# Refining a minibinder against a DUF1918 domain-containing protein

A protein surface crowded with charged side chains is awkward to bind, because water already serves those groups well and a binder must replace whatever it displaces. The site studied here, on a DUF1918 domain-containing protein from Holothuria leucospilota, posed that problem. It combined lysine-rich loops with a helix on which small hydrophobic residues sat among lysines and glutamates.

Target sequence: MDDYSSVKPGMLVAVHCEEKEGRPFIGEVVEKNDDGDIKVQWLKGSWKGIWRHWVVKKQKYTSHIPVKSLILWDFSLTSKGKLKAKTIVELKEKYEELDEQAKNC

Starting binder, 68 residues: FNADRFILRILRRVGTPASPLLMASLRVVVRKNRHKSRRERRNKVLDAIDEFELSGGAAGEELLAENQ

The predicted pose of the binder on its target:
Amino acid sequence: MDDYSSVKPGMLVAVHCEEKEGRPFIGEVVEKNDDGDIKVQWLKGSWKGIWRHWVVKKQKYTSHIPVKSLILWDFSLTSKGKLKAKTIVELKEKYEELDEQAKNC
Amino acid sequence: FNADRFILRILRRVGTPASPLLMASLRVVVRKNRHKSRRERRNKVLDAIDEFELSGGAAGEELLAENQ
């Protein structure tokens, strides 16, 4: 059963950061490709701050990433554009799981 | 089970500062949900934190008034 089958355009997603203590990398899904990649439009923000679409040179900042890099999806921001408390806890738990798995590898 | 320790651990992870009003309101949330699993109690506390922050504290005042 493919856990990523529910990822759809318009959803917010959180992406695995290579940094050990990095801020969350959050994007909005723009496209879901058949080859296991997705196109995301990045948001800029912080754990307790307001998240807004990231713009570089007056254009939306997008990337193609492997769907397997997602750690959380299908969540929403508060009405003020901030991460919900539940989302913060879930993301921090996912980072702890990934750190534990890396140590065991 | 220590309700204050449970609440304070959650606030630390969320990054929300404790205050007397918030602590009092979250104690009510924990008490009203004492029969639920630890995970369910945590989720109720998380929802209450969001409502507290969005309302500027008014949601906490209402919760306390309802339980007096």

All structures and binding effects described here came from computer modelling, with no experimental measurement. Each candidate was made by swapping residues in the best design so far, called the baseline, and was compared with it.

At the start, the binder's first helix presented Arg13 and Val14 to the target, followed by Thr16 in a loop. Its third helix supplied Arg42, Leu46, Asp50, Glu53 and Leu54.

## The third helix and the charged contacts

The first candidate, Lys44Ala in the binder's third helix, improved predicted binding. Neither side chain made a lasting contact with the target, so the interface offered no explanation. Alanine favors helices and may have steadied this one. Ala44 joined the baseline.

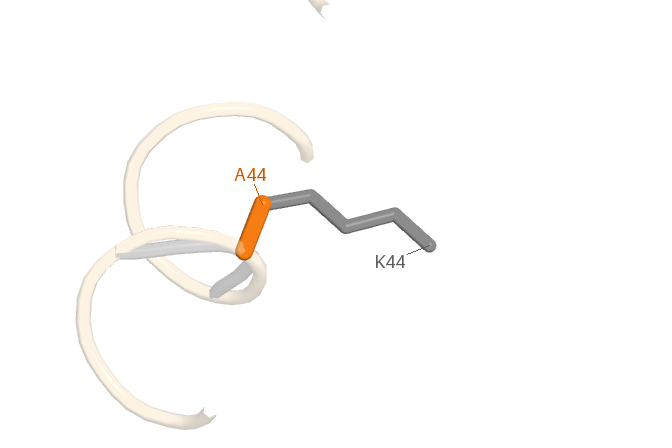
Lys44Ala, with no target residue near enough to draw; close-ups show old side chains in gray, new ones in orange and target residues in blue. In every panel, a dashed line is a polar contact in that particular model; the text follows the consensus of the predictions, so the two can differ.

Combining Arg13Glu, Ile49Ala and Glu53Asp made the binder much less likely to bind, by the model. In the baseline, Arg13 formed a salt bridge with target Glu96, Ile49 rested against target Ala85, and Glu53 paired with target Lys48. The candidate had no reliable bound structure, and no single swap could be blamed.

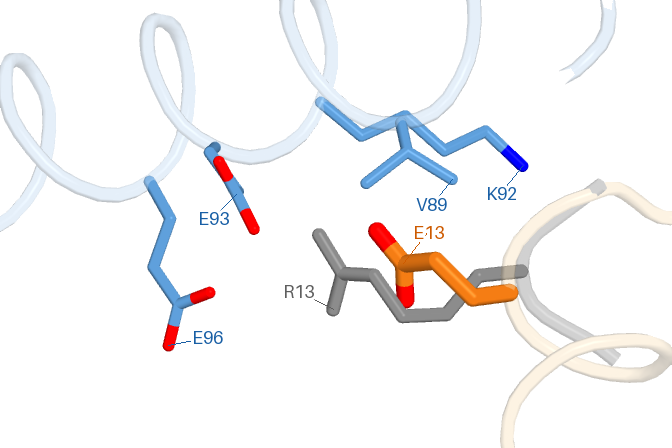
Arg13Glu with target Val89, Lys92, Glu93 and Glu96.

Arg13Glu alone reduced predicted binding, though less severely. Glutamate kept a backbone hydrogen bond with target Lys92 and touched Val89, but it gave up the Glu96 salt bridge and brought a negative charge close to Glu93. This acidic stretch of the target seemed to prefer a positive partner, and Arg13 stayed.

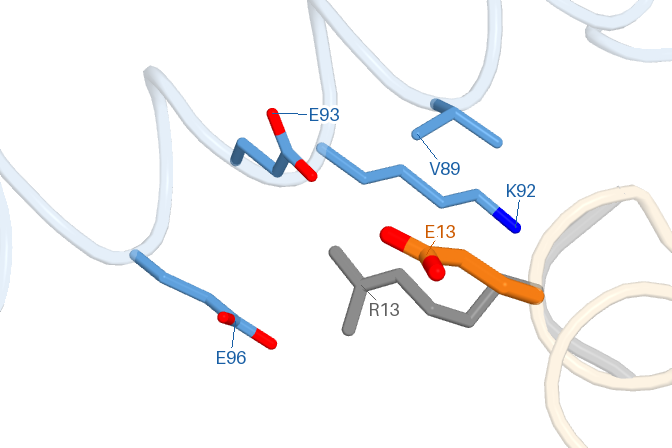
Arg13Glu as a single swap, beside target Val89, Lys92, Glu93 and Glu96.

## The face of the target helix

Leu46Tyr, in the third helix, was predicted to be helpful. Tyrosine lay against target Ala85, Lys86 and Val89, just as leucine had. Its broad ring probably covered these small side chains and the lysine's hydrocarbon stem more fully. The gain came even though binder Arg42 lost its salt bridge to target Glu93 and binder Asp50 stopped packing against Ala85. Tyr46 was carried forward.

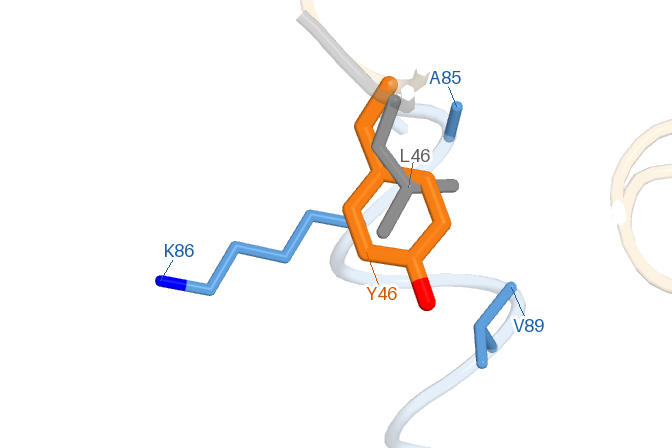
Leu46Tyr with target Ala85, Lys86 and Val89.

## Where the target loop meets its helix

With Asp50Asn, predicted binding fell sharply. Binder Asp50 had leaned on target Lys84 and hydrogen-bonded to the backbone of Ala85, whereas the asparagine candidate could not be placed with confidence. The two side chains are similar in shape, suggesting that this baseline depended on the negative charge among the target's lysines.

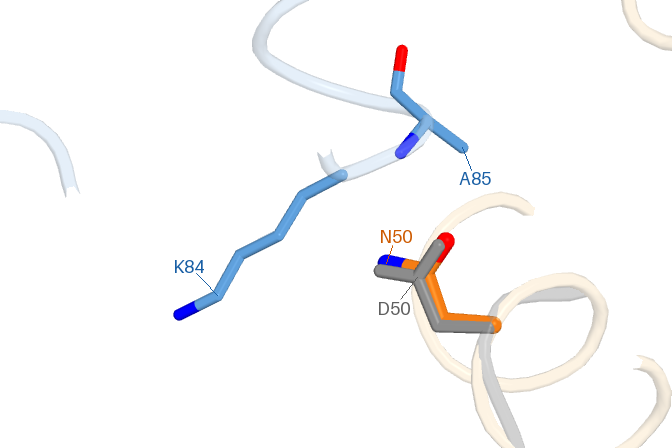
Asp50Asn, overlaid on the baseline pose, with target Lys84 and Ala85.

Asp50Glu was also expected to hurt badly. It too gave no dependable bound structure, although it preserved the charge. Glutamate is longer by one methylene group, which may have spoiled the fit to the Ala85 backbone. The baseline kept Asp50.

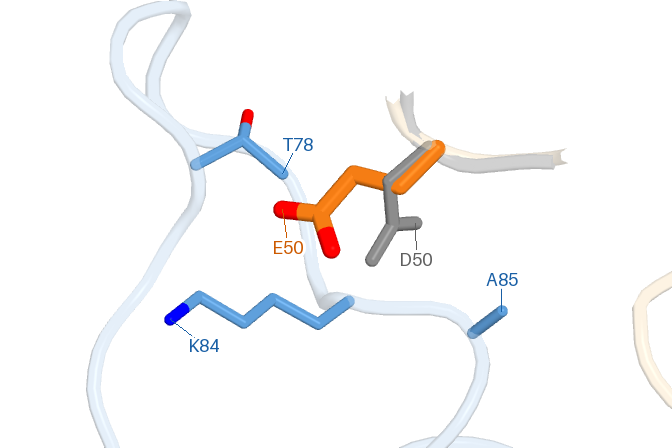
Asp50Glu, overlaid on the baseline pose, with target Thr78, Lys84 and Ala85.

One helical turn further along the binder, Leu54Phe greatly reduced predicted binding. Like leucine, phenylalanine touched target Lys80 and made a backbone hydrogen bond with it, so the contacts did not account for the drop. A bulky ring may simply have fitted this polar loop poorly.

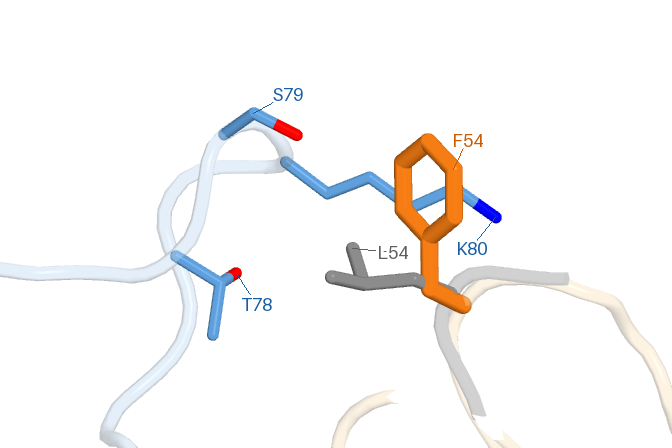
Leu54Phe with target Thr78, Ser79 and Lys80.

The candidate carrying Tyr46Phe, Asp50Asn and Leu54Asp improved predicted binding. Phe46 covered the same target residues as tyrosine. Asn50 retained the contacts with Lys84 and the Ala85 backbone while also reaching Thr78. Position 54 changed most: where leucine had met only Lys80, aspartate packed against Thr78 and Lys80 and hydrogen-bonded to Thr78 and Ser79, including the serine's backbone. Binder Arg42 also regained its salt bridge to target Glu93.

A short carboxylate is a natural partner for hydroxyl and backbone NH groups, but this comparison could not divide the credit among the swaps. All three entered the baseline, including the asparagine that had been predicted to be so harmful alone.

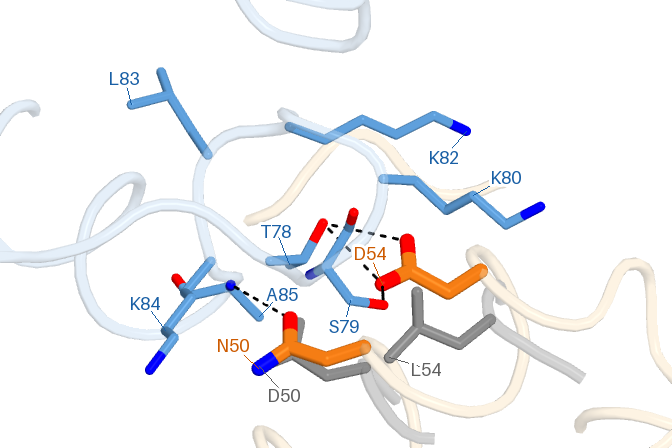
Leu54Asp and Asp50Asn with target Thr78, Ser79, Lys80, Lys82, Leu83, Lys84 and Ala85.

## The end of the binder's first helix and the adjoining loop

Gly15Tyr, in the binder's loop, was predicted to be very harmful. Glycine had only grazed target Lys48, while tyrosine reached Trp47, Lys48, Ile88 and Lys92. Binder Val14 also gained contacts with Lys48 and Ile88. However, the Arg42 salt bridge disappeared, as did the packing of binder Ile49 on target Ala85. The large ring probably shifted the binder, or the loop needed glycine's backbone freedom. Added contacts were evidently no guarantee of a better design.

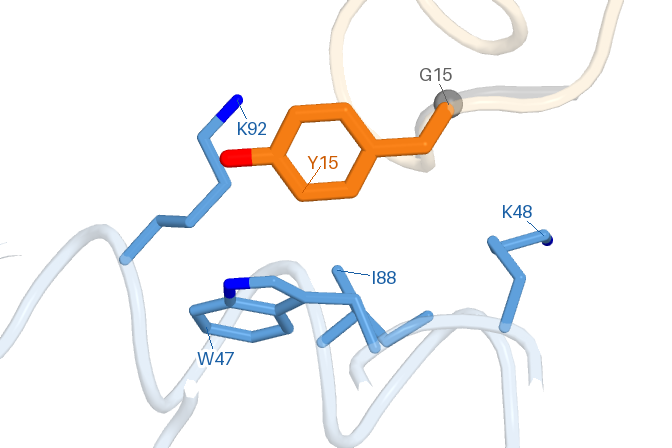
Gly15Tyr with target Trp47, Lys48, Ile88 and Lys92.

By the model, Val14Ala left the binder far less likely to bind. Alanine at the end of the first helix still touched target Ala85 and even added a backbone hydrogen bond with Lys48. The contacts alone did not explain the loss, but valine's extra methyl groups may have filled space that alanine left empty.

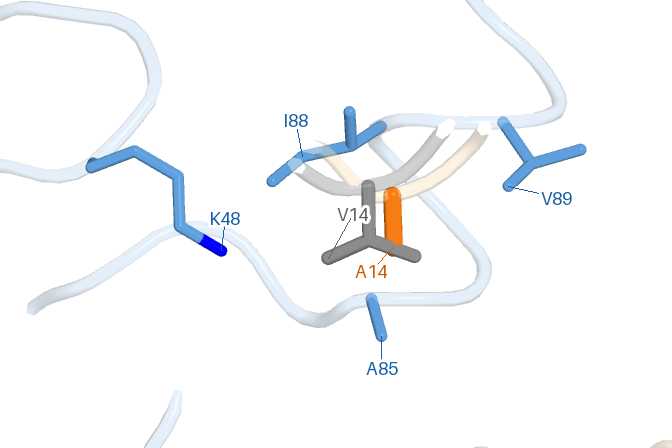
Val14Ala with target Lys48, Ala85, Ile88 and Val89.

Predicted binding also dropped steeply with Thr16Trp. Threonine's hydrogen bond to target Lys48 gave way to packing against Lys48 and Ile88, and binder Gly15 picked up a backbone hydrogen bond with that lysine. Meanwhile, binder Arg42 and Glu53 both lost their salt bridges. As at position 15, a large aromatic group appeared to disturb polar contacts elsewhere. The baseline retained Val14, Gly15 and Thr16.

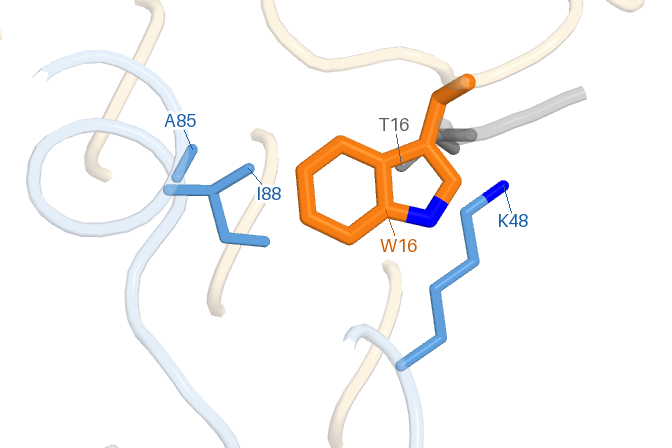
Thr16Trp with target Lys48, Ala85 and Ile88.

## Along the third helix, from the target helix to the loop

Asn50Asp left predicted binding essentially unchanged. Both residues touched target Thr78 and Lys84 and hydrogen-bonded to the Ala85 backbone. Asparagine was therefore unlikely to have driven the earlier three-swap gain. Charge at position 50 now seemed optional, perhaps because binder Asp54 supplied one nearby. Asn50 remained in the baseline.

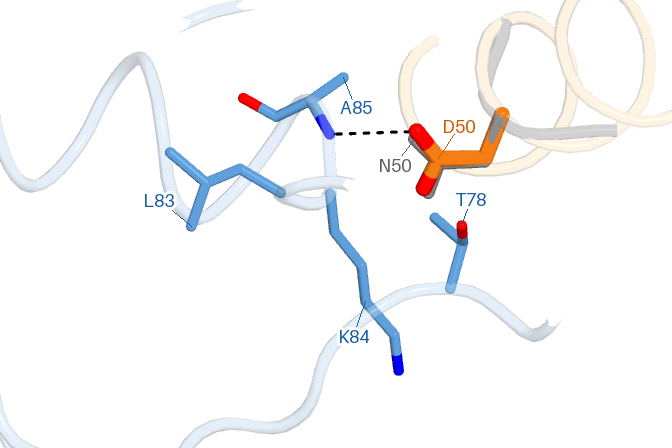
Asn50Asp with target Thr78, Leu83, Lys84 and Ala85.

Phe46Ile was expected to hurt severely. The ring had covered target Ala85, Lys86 and Val89, and without it no credible bound structure emerged. Isoleucine is hydrophobic too, but it is smaller and branches next to the backbone, so it probably could not span that surface.

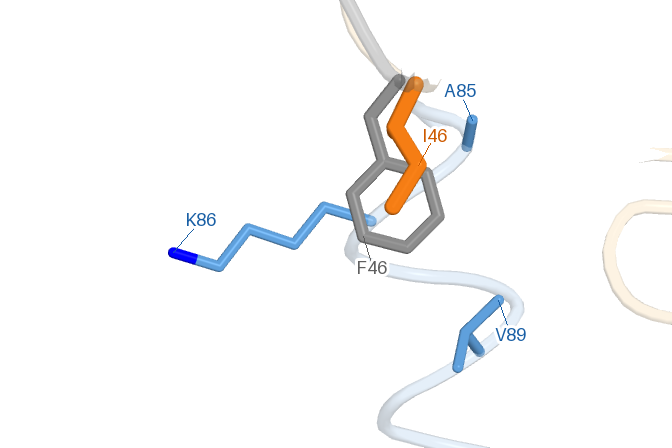
Phe46Ile, overlaid on the baseline pose, with target Ala85, Lys86 and Val89.

Asp54Asn caused a large reduction in predicted binding. Asparagine kept a hydrogen bond to target Thr78 and contact with Lys80, but lost the hydrogen bonding to Ser79 and the packing on Thr78. Because the shape hardly changed, this pointed to the carboxylate itself. The swap also left neither position 50 nor 54 charged, echoing the Asp50Asn single swap.

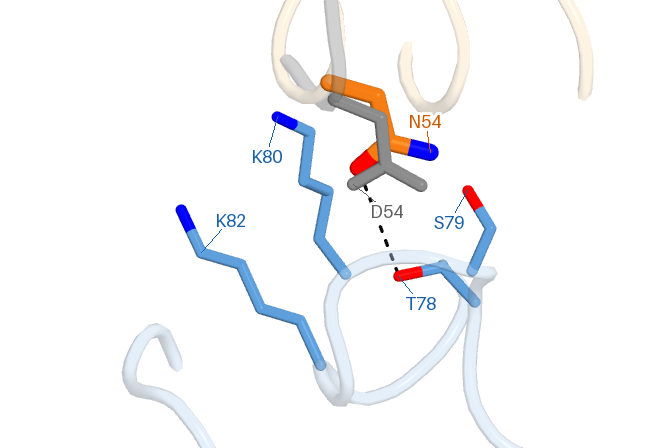
Asp54Asn with target Thr78, Ser79, Lys80 and Lys82.

Together, Arg13Met, Asn43Val and Asp54Leu were predicted to be highly harmful. The model found no convincing way to seat this candidate. The swaps removed the partner of target Glu96, replaced an asparagine that only brushed target Lys86, and took away the carboxylate that engaged Thr78 and Ser79. The result agreed with earlier changes at positions 13 and 54, but isolated none of the three swaps.

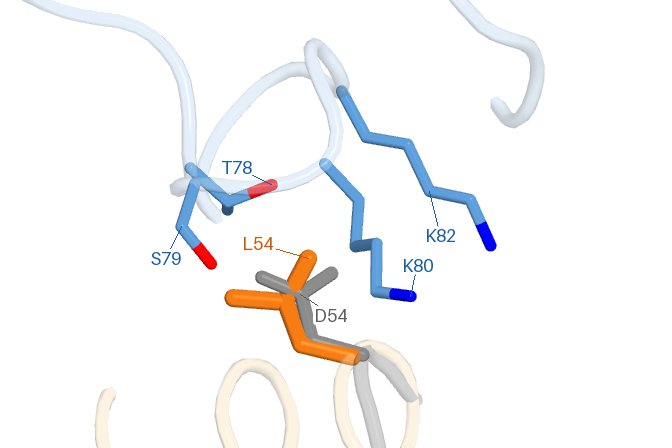
Asp54Leu, overlaid on the baseline pose, with target Thr78, Ser79, Lys80 and Lys82.

Phe46Leu, which restored the starting residue, cut predicted binding substantially. Leucine touched target Ala85 and Lys86 but missed Val89. Further along the binder, Asn50 lost contact with target Thr78, and Asp54 lost hydrogen bonds to Thr78 and Ser79. The ring thus seemed to help position the whole helix, and Phe46 stayed.

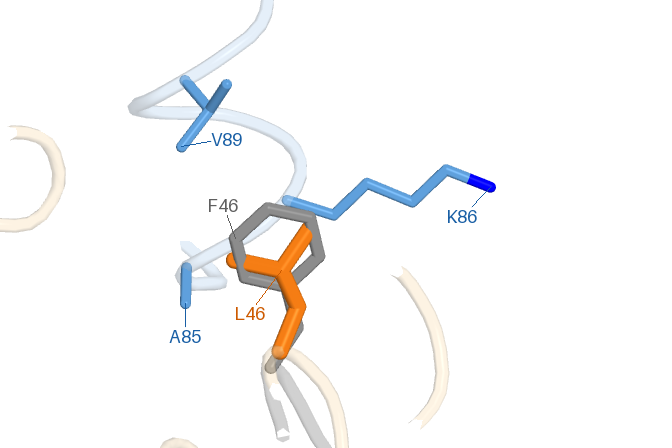
Phe46Leu with target Ala85, Lys86 and Val89.

## The complete interface

The best design carried Lys44Ala, Leu46Phe, Asp50Asn and Leu54Asp. Its predicted binding was greatly improved over the start, and its interface was modelled with confidence.

Final binder: FNADRFILRILRRVGTPASPLLMASLRVVVRKNRHKSRRERRNAVFDAINEFEDSGGAAGEELLAENQ

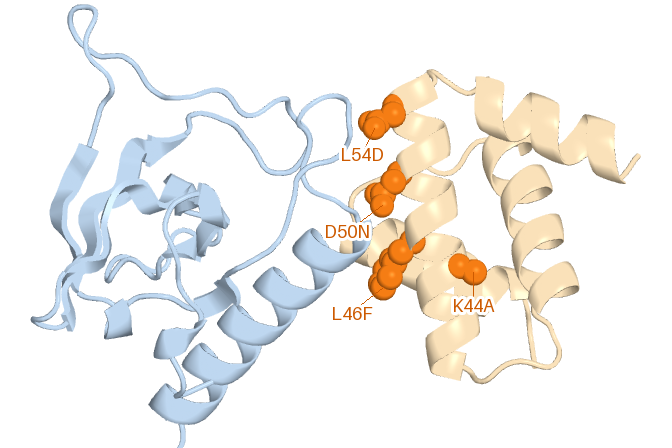
The final complex, with the target in pale blue, the binder in pale orange and side chains that differ from the start as orange spheres.

For this target, the predictions favored an aromatic ring at binder position 46, lying across target Ala85, Lys86 and Val89, together with aspartate at 54 to engage Thr78 and Ser79. Between them, position 50 needed a short polar side chain for the Ala85 backbone, with asparagine or aspartate serving once Phe46 and Asp54 were present. Arg13 was favored opposite target Glu96, as were Val14 against Ala85 and the small Gly15 and Thr16 beside Lys48. Binder Arg42, Ile49 and Glu53 completed the modelled interface but were never tested singly, and Ala44 helped without touching the target.

The predictions argued against a negative charge at 13, a smaller residue at 14, large rings at 15, 16 or 54, leucine or isoleucine at 46, glutamate at 50, and leaving both 50 and 54 uncharged.